A nanobody against an AsnC-like helix-turn-helix protein

The target is an AsnC-like helix-turn-helix protein from Thermomonosporaceae, or possibly one domain of it. The site spans parts of two helices, two strands and nearby loops, and mixes small residues with charged ones.

Target sequence: MNAIAPSAVRPETGRAVRPETGREAALEALVRVRLVGGAEHEQFEKHLRAEATVVDAWRLAGDCDYEVRLSCRTLADLDIAVGELRSAGGHTSTTLVLHRVNLDEQ

Starting nanobody (VHH): EVQLVESGGGLVKPGGSLRLSCAASGRTDSIYFMAWFRQAPGKEREFVSAIRRGGFTVYADSVKGRFTISRDNAKNSLYLQMNSLRAEDTAVYYCAALVEPGLVKDPEEVDYWGQGTLVTVSS

The two are predicted to dock like this:
Amino acid sequence: MNAIAPSAVRPETGRAVRPETGREAALEALVRVRLVGGAEHEQFEKHLRAEATVVDAWRLAGDCDYEVRLSCRTLADLDIAVGELRSAGGHTSTTLVLHRVNLDEQ
Amino acid sequence: EVQLVESGGGLVKPGGSLRLSCAASGRTDSIYFMAWFRQAPGKEREFVSAIRRGGFTVYADSVKGRFTISRDNAKNSLYLQMNSLRAEDTAVYYCAALVEPGLVKDPEEVDYWGQGTLVTVSS
Repeated sequence: MNAIAPSAVRPETGRAVRPETGREAALEALVRVRLVGGAEHEQFEKHLRAEATVVDAWRLAGDCDYEVRLSCRTLADLDIAVGELRSAGGHTSTTLVLHRVNLDEQ
Repeated sequence: EVQLVESGGGLVKPGGSLRLSCAASGRTDSIYFMAWFRQAPGKEREFVSAIRRGGFTVYADSVKGRFTISRDNAKNSLYLQMNSLRAEDTAVYYCAALVEPGLVKDPEEVDYWGQGTLVTVSS
């Protein structure tokens, strides 16, 4: 494989197109969740396992109980996914990932 | 590339049982979630059940307690045991796979589909 084609990014969204599928790259968000209203940790973690948008999760010490990394195909999907976390856990704070920093790049 | 082939559909009386199978082949190591959907005549394709690679299962409310999804990773096969079948379960059942994160219940976000297998529940 020589060079990656310059047209691998869709200009209207700024997201890369995946060469294998032709689809736009996923939108990622980091969601901090504080369990409220008697929400149980075990039940919340079961919810996380049921959601195909949840790609990582961490139980946290401190002011929040979890950080959840979501991967969604659209902003509308992300809104739905965050809403599901809010319903399951309570208070959420969402930060959209603009891009990942490649630490192995020369 | 992932290919999915369903089998096990047929005619069954109300209250009866059927077991559907889906054989996956190709790049099956990339499969993140597998699922069953169904489509009744004149209706939209709807989510039935899903299973995560790690074995966690999800069910639509309408099938909870009657249907059981399972996965045999060694055989790359997905199963749906359907018990206590009702007329409203009549549909073409589709095997589905997600190789990228997404809304597993949304048929537009499924990456690969099988051809479908018909289940008819009738007196």

Numbering is sequential along each chain rather than by an antibody scheme. All mutations are in the binder, whose recognition loops are CDR1, CDR2 and CDR3, and each is made on the best design so far, called the template. Every structure and binding effect here is computed, not measured.

1. What is the predicted binding outcome of D106Y? A reduction. In CDR3, D106 lies near the target's D77, another negative charge. Tyrosine would remove that repulsion, but the mutant cannot be placed reliably on the target, so the contacts do not explain the loss.

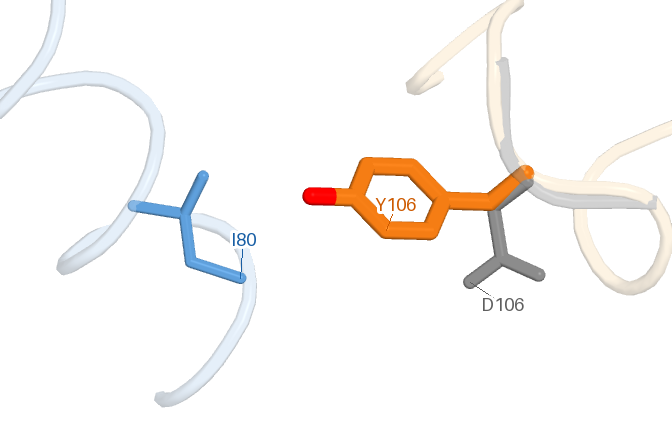
D106Y overlaid on the template's pose near target I80, with the old side chain gray, the new one orange and the target blue. These views use one predicted model apiece and draw its polar contacts as dashes; the text follows the consensus of the predictions, so the two can differ.

2. Does the P101N mutant show higher predicted affinity than the template? No, lower. P101 in CDR3 rests against the target's V55 and S71, and its backbone hydrogen-bonds to target R73. The mutant has no dependable pose, perhaps because asparagine lacks the rigid, nonpolar ring that shapes the loop here.

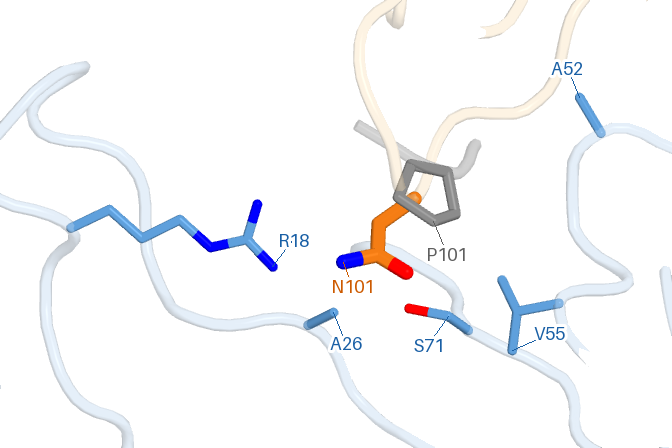
P101N on the template's pose, near target A52, V55 and S71.

3. Is V58F good or bad for modelled binding? Bad. V58 in CDR2 sits against the target's A50, on a helix. With phenylalanine the binder's placement is uncertain, and the ring may be too large for this spot.

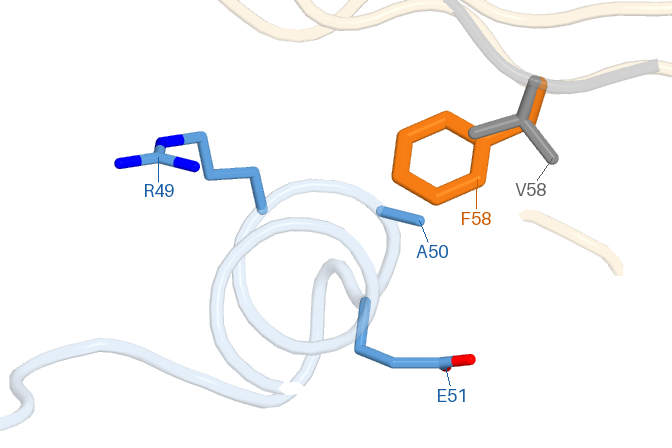
V58F on the template's pose, beside target R49, A50 and E51.

4. Is G102I expected to bind better or worse than the template? Worse. G102 in CDR3 only grazes the target's A52, T53, S71 and R73. The mutant finds no clear binding position, suggesting that the loop needs glycine's small size or backbone freedom.

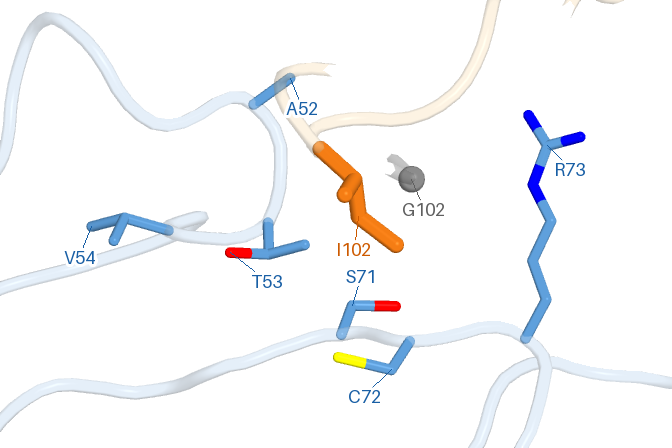
G102I on the template's pose, among target A52, T53, S71 and R73.

5. What does E100D do to predicted binding? It reduces it. E100 in CDR3 lies against the target's R18 and forms a salt bridge with it, while its backbone hydrogen-bonds to target R73. Aspartate keeps the charge but may lack the reach, though the mutant's pose is too uncertain to tell.

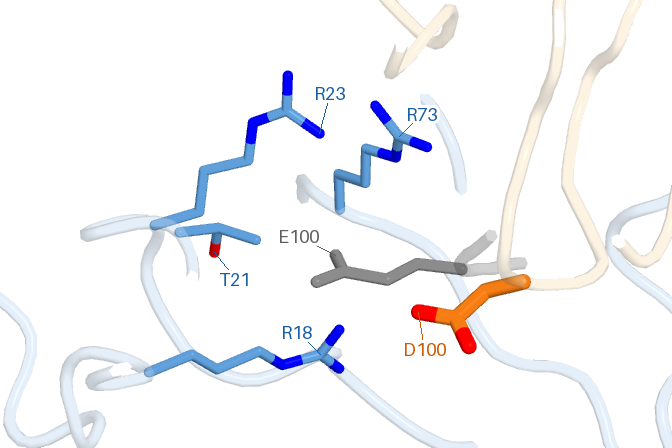
E100D on the template's pose, near target R18, R23 and R73.

6. Does Y32L enhance predicted affinity over the template? Yes, and this mutant becomes the template. Y32 in CDR1 touches the target's A52 and hydrogen-bonds to the backbone of its V54, whereas leucine makes no lasting contact. The binder shifts, bringing its F33 against target E51 and its R52 against target R49. Binder E100 loses its packing and salt bridge with target R18, and binder V104 stops packing against target A52. The benefit probably comes from the new fit as a whole.

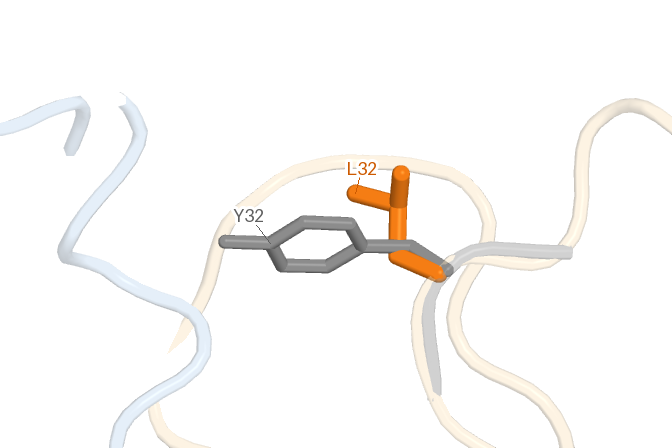
Y32L with the old binder laid onto the new pose, and no target residue near enough to draw.

7. Good or bad for computed binding: D111P? Very bad. D111 in CDR3 forms a salt bridge with the target's R73, and the mutant has no trustworthy pose. Proline removes the charge and restricts the backbone, and either change could be responsible.

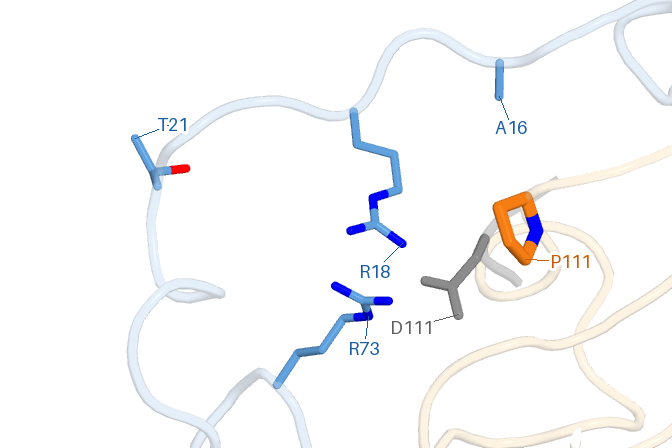
D111P with target A16, R18, T21 and R73.

8. Is G102R predicted to bind better or worse than the template? Far worse. G102 now makes a backbone-to-backbone hydrogen bond with the target's T53. Arginine, like isoleucine, leaves the placement unresolved. A bulky side chain plausibly blocks this close approach, and nearby target arginines may also repel the added charge.

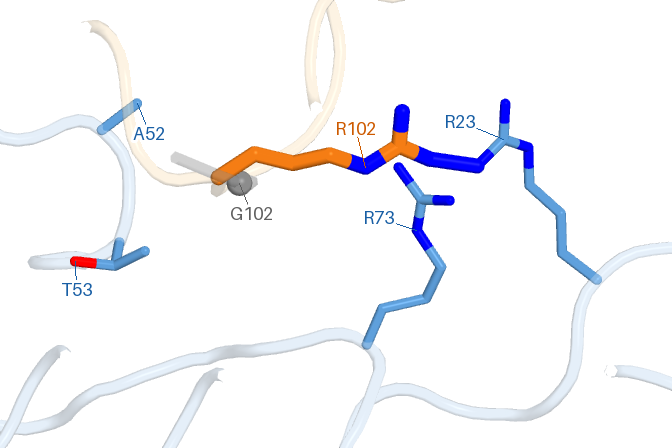
G102R with target R23, A52, T53 and R73.

9. What is the modelled binding outcome of E109V? A large reduction. E109 in CDR3 holds the target's R73 through packing, a salt bridge and a backbone hydrogen bond, although it also sits near the target's like-charged D77. Valine yields no reliable pose, and its nonpolar side chain may suit this charged patch poorly.

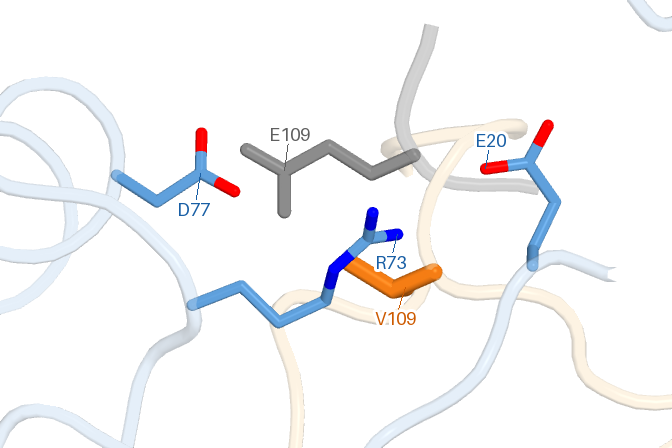
E109V with target E20, R73 and D77.

10. Does E109L show enhanced affinity in the predictions? No, it is greatly diminished. Leucine is longer than valine but equally unable to replace the salt bridge to target R73, and no settled pose emerges. Hydrophobic character again looks like a liability here.

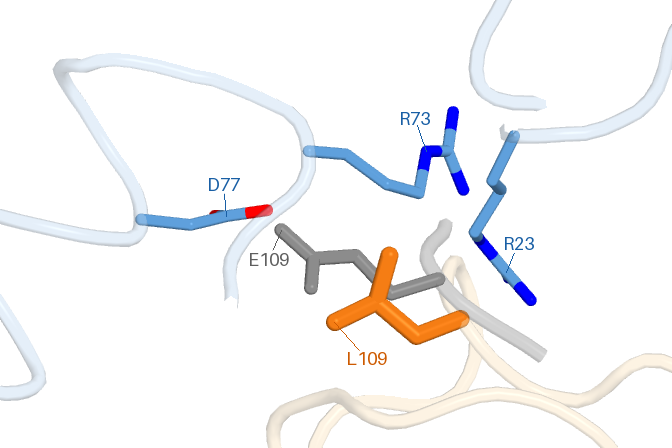
E109L with target R23, R73 and D77.

11. Is P101E good or bad for predicted binding? Very bad. The ring that meets the target's V55 and S71 is gone, and the mutant cannot be positioned with confidence. As with asparagine, the loop may lose its shape, and burying a charge could add to the cost.

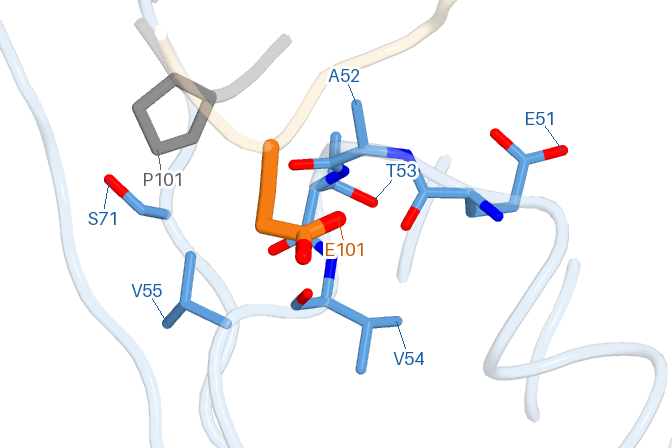
P101E on the template's pose, near target E51, V55 and S71.

12. Is E109S expected to bind better or worse than the template? Better, and it joins Y32L in the template. Serine gives up glutamate's salt bridge to target R73 and only brushes that residue and target R18. The binder moves, bringing its V104 against target E51. The salt bridge thus appears dispensable. A small polar residue may relieve repulsion from target D77 without the hydrophobic bulk of valine or leucine.

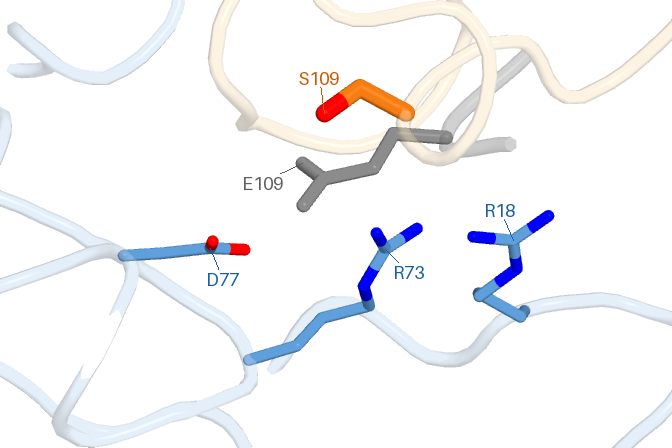
E109S with target R18, R73 and D77.

13. What is the computed effect of L98Q on binding? A reduction. At this CDR3 position, leucine and glutamine both just skim the target's A52, although the pose changes. The contacts offer no clear explanation, but a nonpolar side chain may support the loop better.

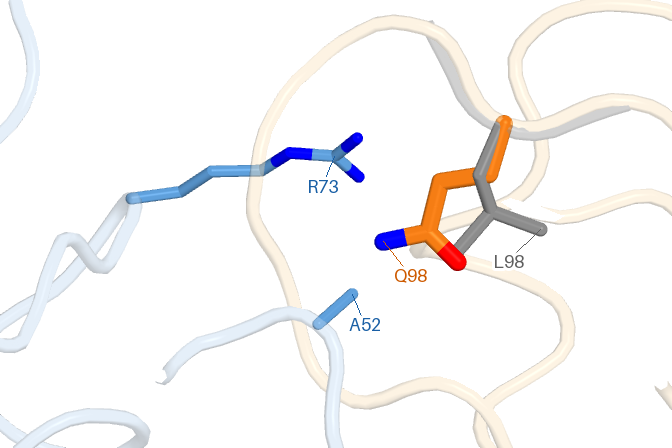
L98Q with the old binder laid onto the new pose, near target A52 and R73.

14. Does D111E raise predicted affinity above the template's? No, it lowers it. In this template D111 only grazes the target's R18 and E20, while glutamate, in a shifted pose, grazes target R73. The charge is unchanged, so length may matter, but such faint contacts do not show why.

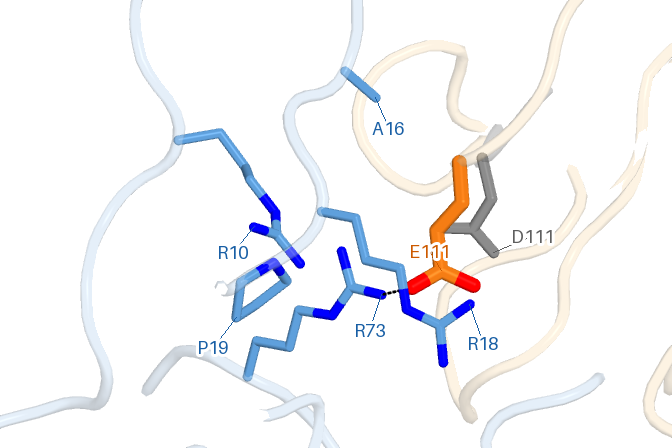
D111E with target R10, R18 and R73.

15. Good or bad for modelled binding: V110Y? Good, and it is carried forward with Y32L/E109S. The backbone of V110 in CDR3 hydrogen-bonds to the target's R18, whereas tyrosine merely brushes the target's V9. The binder resettles with its L98 and V104 against target A52, so the gain is probably indirect, arising from this nonpolar packing.

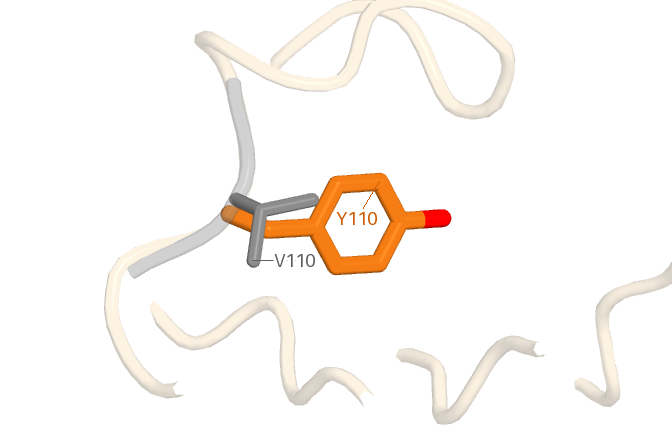
V110Y with the old binder laid onto the new pose, and no target residue within drawing range.

16. Is F33M predicted to bind better or worse than the template? Worse. F33 in CDR1 covers the target's A50, E51 and A52, while methionine scarcely reaches A52. The altered pose adds a backbone hydrogen bond between binder G102 and target A52, which apparently cannot replace the broad, flat ring.

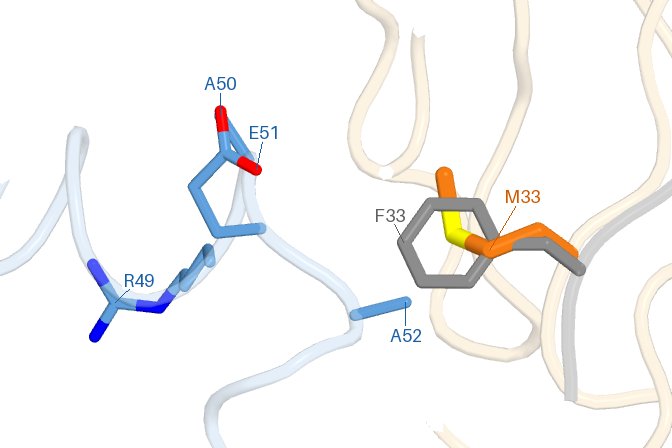
F33M with target R49, A50, E51 and A52.

17. What is the predicted binding outcome of V104A? A reduction. V104 in CDR3 presses against the target's E51 and A52, and its backbone hydrogen-bonds to E51. Alanine makes only glancing contact with these and target A50. As the binder shifts, its E100 and G102 gain backbone hydrogen bonds to target R73 and A52 respectively, but valine's contacts seem to be worth more.

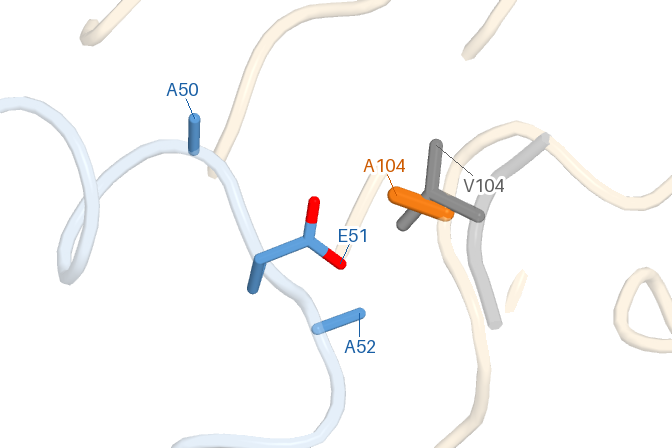
V104A with target A50, E51 and A52.

The best design overall is Y32L/E109S/V110Y. It is predicted to bind far better than the start, with moderate confidence in its modelled interface.

Its sequence: EVQLVESGGGLVKPGGSLRLSCAASGRTDSILFMAWFRQAPGKEREFVSAIRRGGFTVYADSVKGRFTISRDNAKNSLYLQMNSLRAEDTAVYYCAALVEPGLVKDPESYDYWGQGTLVTVSS

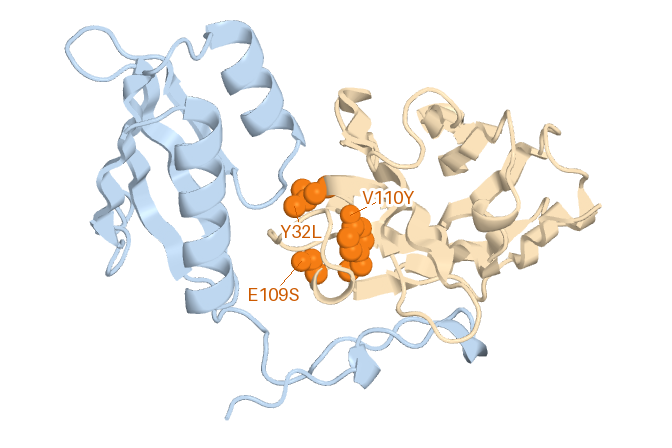
The whole complex, with the target pale blue, the binder pale orange and the Y32L/E109S/V110Y side chains as orange spheres.

What does this target want from a binder? The predictions favor close, largely nonpolar cover of the target's stretch from K46 to V55. The binder's aromatic F33 spans target A50 to A52, and its F56 lies on target K46, R49 and A50. Among its aliphatic residues, V58 meets target A50, L98 meets A52, and V104 meets E51 and A52. Binder R52 adds a hydrogen bond to the backbone of target R49.

Within CDR3, they favor proline at 101 against target V55 and S71, and glycine at 102 bonded to the backbone of target T53. The neighboring L103 rests on target T53, D77 and I80. The target's R73 is held by the backbones of binder E108 and S109 and by a salt bridge from D111, with a small polar residue preferred at 109 and aspartate at 111. Leucine at 32 and tyrosine at 110 seem to help through how the binder sits.

The predictions argue against added bulk at binder positions 58 and 102, polar replacements at 98 and 101, and hydrophobic residues at 109. They also disfavor losing the ring at 33, trimming 104, and proline or glutamate at 111, as well as E100D and D106Y, both tried only on the starting design.